# Editing a nanobody against YciH

The target was the bacterial stress response translation initiation inhibitor YciH: MASRTVYSTAHGRICPRCGWPDANCQCSSNRPANEPLPSRIVAKLRMEKKGRGGKMVTVIDGLPRNDEFLKELAHELKRSCGTGGTVIGGGIELRGDLRDRLREVLAQKGFTVKG

The starting binder was a 126-residue nanobody: QVQLQESGGGLVMTGGSLRLSCAVSGRTDDALYMAWFRQAPGKEREFVSGMRLLSDRTYSADSVKDRFTISRDKTKNTVYLQMNSLKPEDTAVYYCAATTRFLNGPLSDPERYGYWGQGTQVTVSS

Predicted starting complex, target first:
């Protein structure tokens, strides 16, 4: 009866999409398919120019297409970097050239960062 | 730098209730997830209940989901564990834990949490 769970209890499965026990998770039953959260995330940074004025934005790619994860990360990055931004497809866009700051912030939050 | 201090443990009879408190101090805005764990003598530390602090969404282990409720008071920077219908098998040291990292694996894994309180003893007698 040794469970595949870290805590060696007969409590059921851990949801691969959000990382919490399945008993309280509604990821698969109530939503369009979301990408499972991998055990490691490599965040990929790049610069883009937006609009006719050529405003610089920093784009963070390589992220799982998981709605709750992307919303939480975008919220936290906007707070930490003091800028505006939005979720775009499977990535996050932040106003400005933030690569140096984002390497620091994302590493502190557990990401591997390339770019 | 997040500091955690549990309180509210004690001796209670089977069928009774307790509310544990976890006072959070330091850089409280940095915390992303919080959870309660427990450890009975001779056993591994196990997940009890957790919360995503940005959404207030909560999660509980199957063994306690109908009896224990995690909650928080943002104005007091305090997370609670309401424990009802207590059983002798709930006897353990209860720990509050927090992380400032985005977790990439089981959020019920104690190794994913970098900040821990000292624990508070709960004893449920027959």
């Amino acid at each position: 009866m040794a469970s595949r769970t870290v805590y060696s209890t007969a409590h059921g499965r851990i949801c691969p999409r959000c990382g919490w026990p399945d008993a309280n998770c509604q990821c698969s039953s109530n939503r369009p398919a979301n990408e499972p959260l991998p055990s490691r995330i490599v965040a990929k940074l790049r610069m883009e120019k937006k609009g006719r004025g050529g405003k610089m934005v920093t784009v963070i790619d390589g992220l799982p297409r998981n709605d709750e994860f992307l919303k939480e990360l975008a919220h936290e990055l906007k707070r930490s970097c003091g800028t505006g931004g939005t979720v775009i497809g499977g990535g996050i866009e932040l106003r400005g050239d933030l690569r140096d700051r984002l390497r620091e912030v994302l590493a502190q939050k557990g990401f591997t960062v390339k770019g | 730098q997040v500091q955690l201090q549990e309180s509210g443990g004690g001796l209670v009879m089977t069928g009774g209730s307790l509310r544990l408190s976890c006072a959070v101090s330091g850089r409280t805005d940095d915390a992303l997830y919080m959870a309660w764990f427990r450890q009975a003598p001779g056993k591994e530390r196990e997940f009890v209940s957790g919360m995503r602090l940005l959404s207030d969404r909560t999660y509980s282990a199957d063994s306690v989901k109908d009896r224990f409720t995690i909650s928080r008071d943002k104005t007091k920077n305090t997370v609670y564990l309401q424990m009802n219908s207590l059983k002798p098998e709930d006897t353990a040291v209860y720990y509050c834990a927090a992380t400032t990292r985005f977790l990439n694996g089981p959020l019920s894994d104690p190794e994913r949490y970098g900040y821990w309180g000292q624990g508070t003893q709960v004893t449920v007698s027959s």

Numbering runs sequentially along each chain, with no antibody scheme. All structures and outcomes were computed rather than measured, by comparing modelled interfaces.

The site joined a target loop around C18, G19, W20 and P21 to a helical face bearing E68, E72 and E76. The binder's framework, Y59 and L107 met the loop, while CDR1 and CDR2 faced the acidic helix. From CDR3, F102 lay among target F69, L73 and F111.

## 1. R52Y

R52Y in the binder was expected to lower affinity for the target sharply. In CDR2, R52 had formed salt bridges with target E68 and E72 and hydrogen-bonded to the backbone of C18. The variant had no reliable pose, probably because neutral tyrosine could not pair with those carboxylates. Arginine stayed.

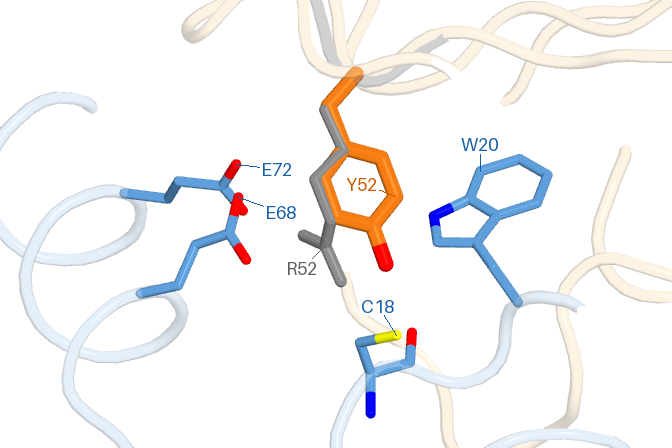
R52Y laid onto the earlier pose near target C18, W20, E68 and E72, with the old side chain gray, the new one orange and target residues blue. Dashes in these pictures mark polar contacts in a single prediction; the text counts only contacts that most of the models share.

## 2. N104G

With N104G in place, the binder was predicted to outbind the running best. N104, in CDR3, had rested against target S39, R40 and I41, whereas G104 made a main-chain hydrogen bond with P38. Glycine's flexibility may have let the two backbones approach each other. The edit was carried forward.

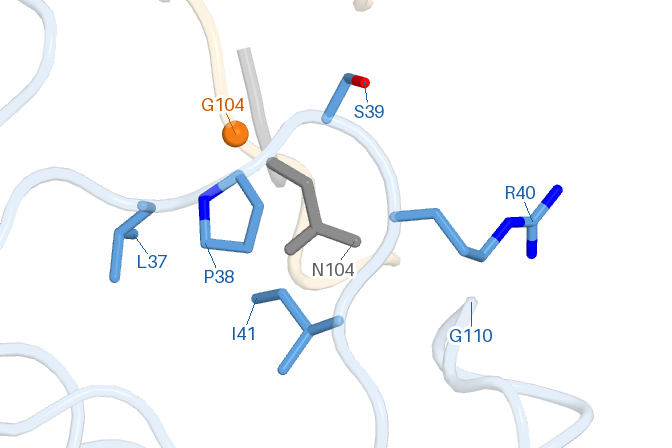
N104G beside target P38, S39, R40 and I41.

## 3. R57E+L107R

With R57E+L107R, the binder was modelled to bind far less readily, and the pair was dropped. R57 in CDR2 had touched target Q26 and formed a salt bridge with E68. L107 in CDR3 had packed against target G19 and W20, with a backbone hydrogen bond to G19. No dependable pose emerged. Acid facing acid, or a charge replacing nonpolar packing, could each have been responsible.

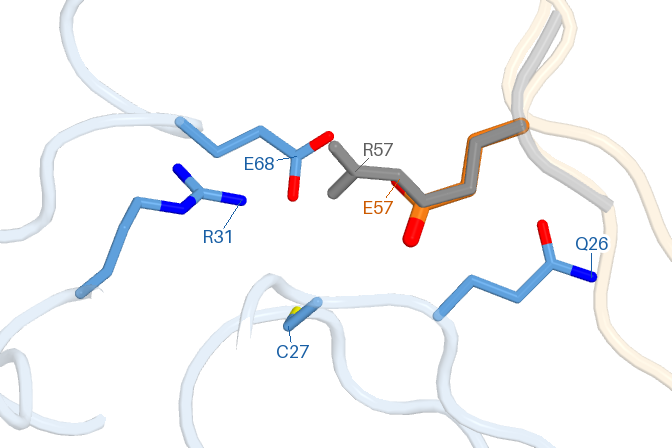
R57E laid onto the earlier pose, with target Q26, C27, R31 and E68.

## 4. G50P

G50P was expected to weaken the complex. G50 in CDR2 had only grazed target W20, and proline made no stable contact. The pose shifted, bringing binder F47 against target H11 and binder R57 against W20 and the N24 backbone. These gains evidently did not compensate, perhaps because proline distorted the strand. Glycine stayed.

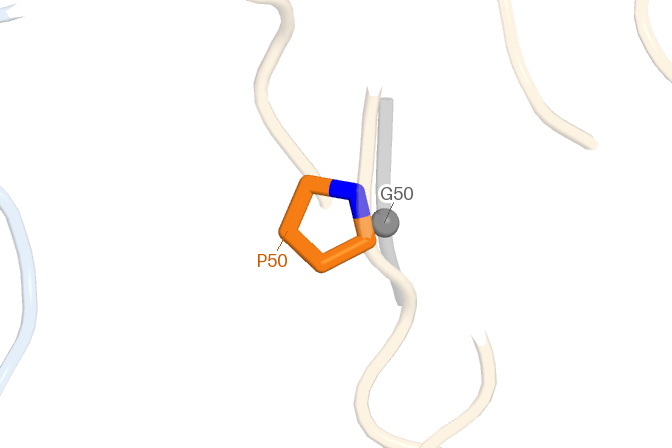
G50P, with the old binder laid onto the new pose and no target residue close enough to draw.

## 5. A31I+P106S

A31I+P106S was expected to lower affinity, and neither edit was kept. Position 31 in CDR1 had no lasting target contact with either side chain. In CDR3, P106 had packed against target I14, and serine lost that contact. The missing nonpolar ring was a plausible cause, though A31I may have contributed.

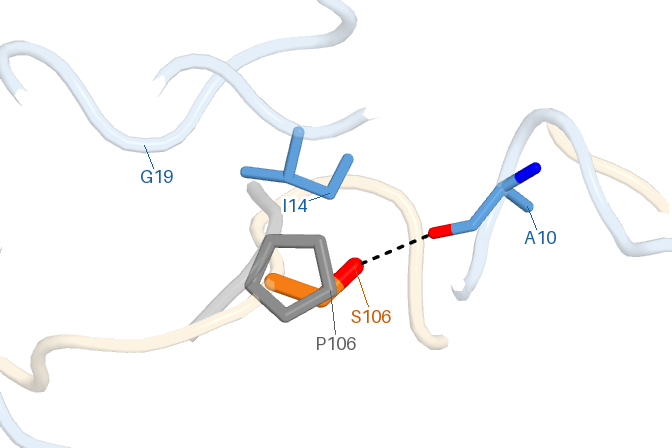
P106S near target A10, I14 and G19.

## 6. F102Y+Y113H

With F102Y+Y113H in place in CDR3, the binder was predicted to fall far short of the running best, and no convincing pose formed. F102 had nestled among target F69, E72, L73, E76, K109 and F111, and shared a backbone hydrogen bond with K109. Binder Y113 had merely brushed target W20. A hydroxyl forced into a largely hydrophobic pocket was the likelier culprit, but the edits were not separated. Both were discarded.

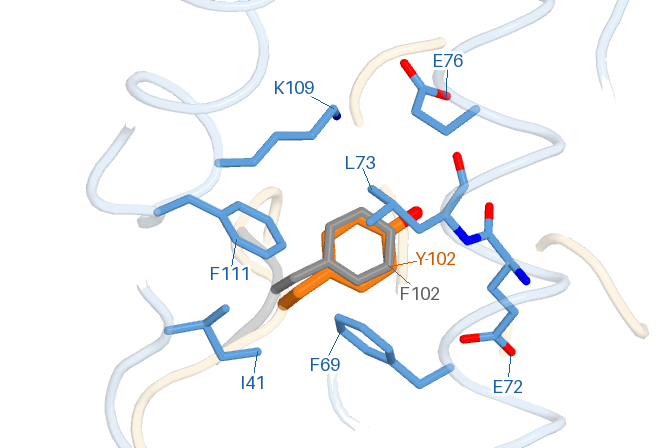
F102Y among target I41, F69, E72, L73, E76, K109 and F111.

## 7. G50N

Carrying G50N, the binder was predicted to bind less readily. Asparagine lost glycine's faint contact with target W20, and the pose moved again. Two quite different replacements had now fared worse, suggesting that this position had little room or needed glycine's backbone freedom. G50 was retained.

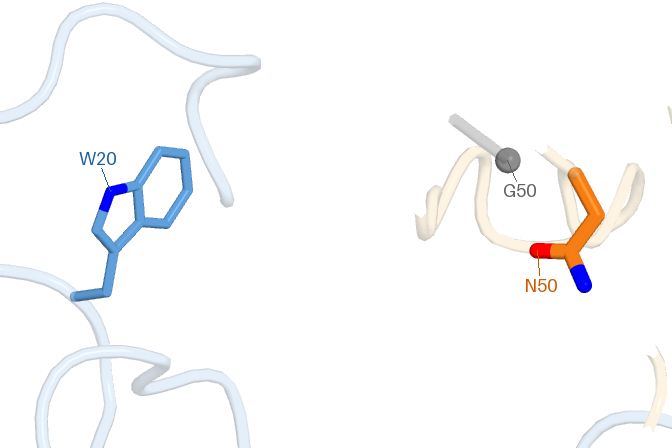
G50N near target W20.

## 8. A35N+R101F

A35N+R101F was expected to weaken the complex greatly and was set aside. A35 in CDR1 had lain at the edge of target W20, and R101 in CDR3 against target K109 and G110. With no trustworthy pose, the cause remained open. Asparagine may have crowded the nanobody fold, or a rigid ring may have fitted poorly where a flexible chain had been.

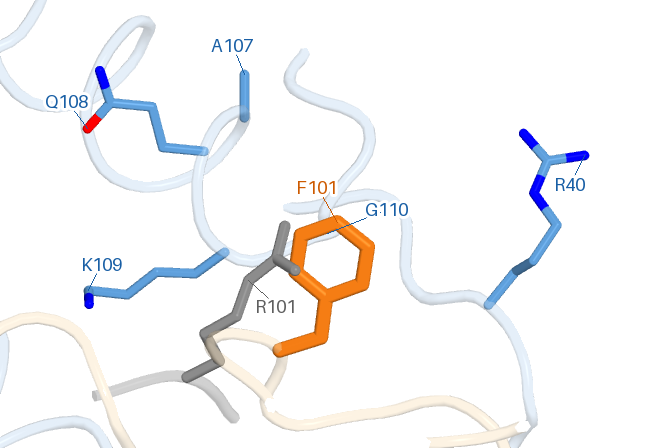
R101F beside target A107, Q108, K109 and G110.

## 9. G50W+T100A

G50W+T100A was expected to lower affinity steeply, and the variant found no credible pose. Binder G50 had only skimmed target W20, as had T100 in CDR3 with target K109. Tryptophan's bulk fitted the idea of a cramped position 50, although T100A could not be excluded. Neither was kept.

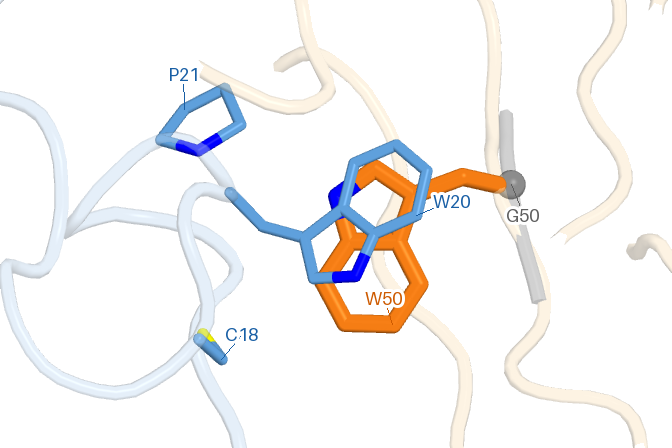
G50W laid onto the earlier pose, with target C18, W20 and P21.

## 10. L54I

With L54I in place, the binder appeared in the model to outbind the running best. Both side chains at this CDR2 position packed against target E72 and H75, and binder F47 gained a contact with target H11. The contacts offered little explanation, though the β-branched shape may have suited the loop or the helix surface. I54 was carried forward.

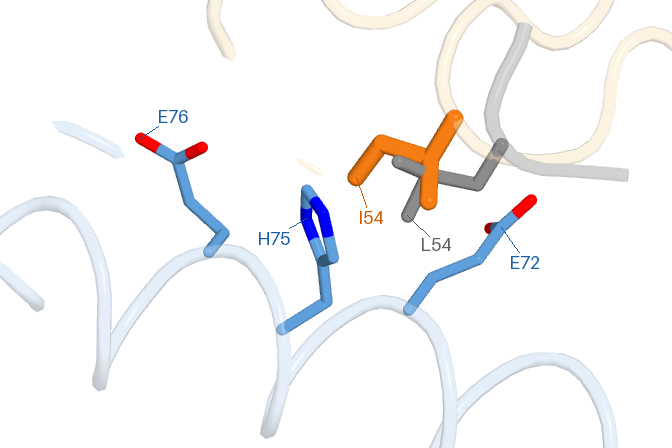
L54I against target E72, H75 and E76.

## 11. S55T+Y59H

With S55T+Y59H in CDR2, the binder was predicted to bind more readily. S55 had scarcely reached target E68 and E72. Threonine, a methyl group larger, hydrogen-bonded to E68 and packed against E68, K71 and E72. H59 kept tyrosine's contacts with target W20 and N24, adding P21 and a hydrogen bond to the N24 backbone. Binder F47 lost its packing on target H11. Either edit could have supplied the gain, and both were kept.

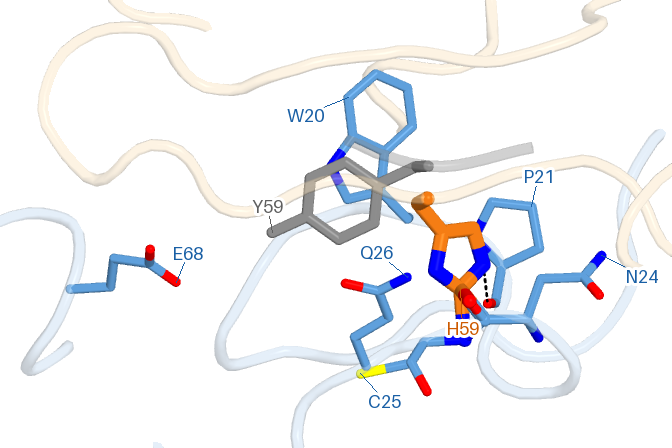
Y59H among target W20, P21, N24, C25 and Q26.

## 12. L32F

L32F was expected to weaken the complex severely. L32 in CDR1 had rested on target E76, and with phenylalanine no reliable pose remained. The broader, stiffer ring probably could not be accommodated beside the helix. Leucine stayed.

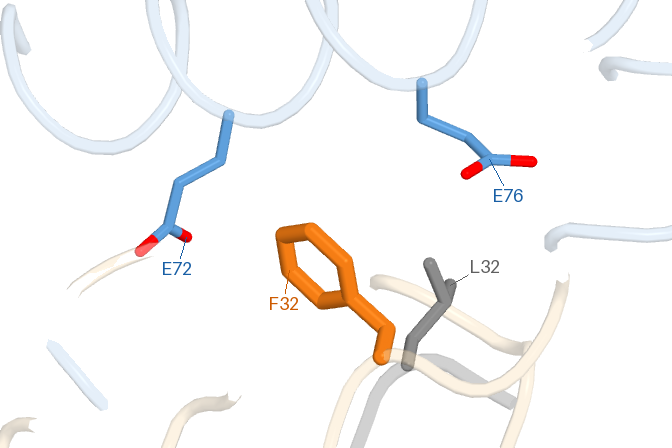
L32F near target E72 and E76.

## 13. D56G+L103T

D56G+L103T was expected to raise affinity. Position 56 in CDR2 made no steady target contact before or after. In CDR3, L103 had hardly touched target L37, whereas threonine packed against I41 and F111 and hydrogen-bonded to the G110 backbone. Binder R57 also regained target Q26. Threonine's mixed polar and nonpolar character offered a visible explanation, but removing an acid near the acidic helix may also have helped. Both edits were carried forward.

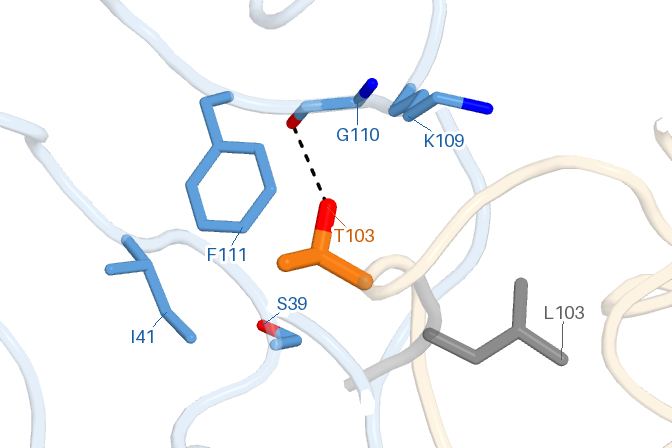
L103T beside target I41, G110 and F111.

## 14. L32I

With L32I in place, the binder was predicted to roughly match the running best. Isoleucine lost the contact with target E76, and binder R57 slipped off target Q26. Those contacts therefore seemed dispensable, and phenylalanine's cost more likely reflected its size and shape. L32 was retained.

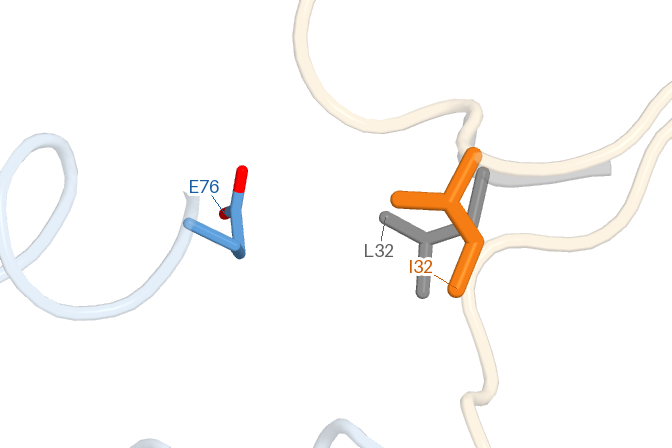
L32I near target E76.

## 15. R101K

Carrying R101K, the binder was modelled to bind about as before. Lysine preserved arginine's packing on target K109, added G110 and hydrogen-bonded to the Q108 backbone, while binder R57 lost target Q26. Either long, basic side chain seemed to serve, and R101 stayed.

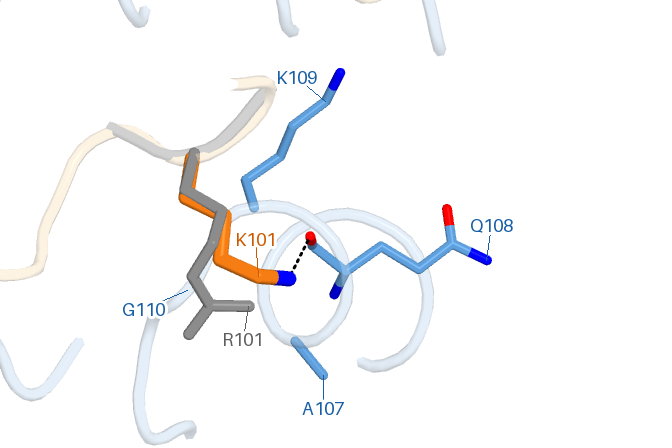
R101K beside target A107, Q108, K109 and G110.

## The final design and what the target wants

The best design combined L54I+S55T+D56G+Y59H+L103T+N104G. It had a confidently modelled interface and was predicted to bind far better than the start.

Its sequence was: QVQLQESGGGLVMTGGSLRLSCAVSGRTDDALYMAWFRQAPGKEREFVSGMRLITGRTHSADSVKDRFTISRDKTKNTVYLQMNSLKPEDTAVYYCAATTRFTGGPLSDPERYGYWGQGTQVTVSS

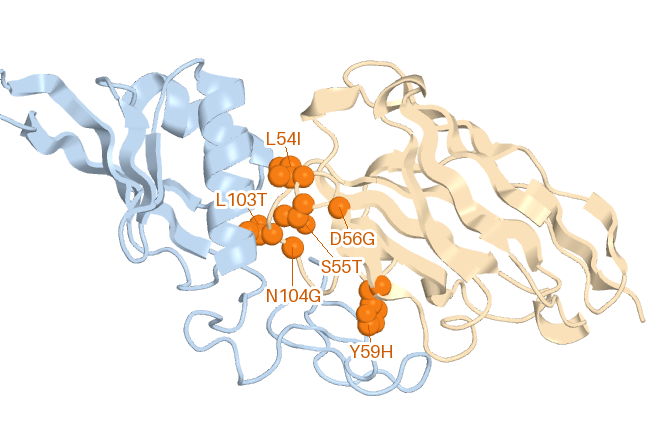
The final complex, with the target pale blue, the binder pale orange and side chains that differ from the start as orange spheres.

Against the target's acidic helix, the predictions favored arginine at binder position 52, paired with E68 and E72, and β-branched isoleucine at 54. R57 and T55 also engaged E68, though neither was tested alone.

In CDR3, they favored glycine at 104, whose backbone finally bonded to target S39, and accepted arginine or lysine at 101. The best design also kept F102 in the hydrophobic pocket and placed T103 against target I41 and F111. Along the target's I14 to N24 loop, it used nonpolar F47, P106 and L107, with hydrogen-bonding H59. Evidence for positions 59, 102, 103, 106 and 107 came only from paired edits.

The predictions argued against neutralizing binder R52 with tyrosine, replacing G50, or putting phenylalanine at 32, where leucine and isoleucine both served. Less certainly, they disfavored an acid at 57, a hydroxyl on the ring at 102, and polar or charged residues at 106 and 107.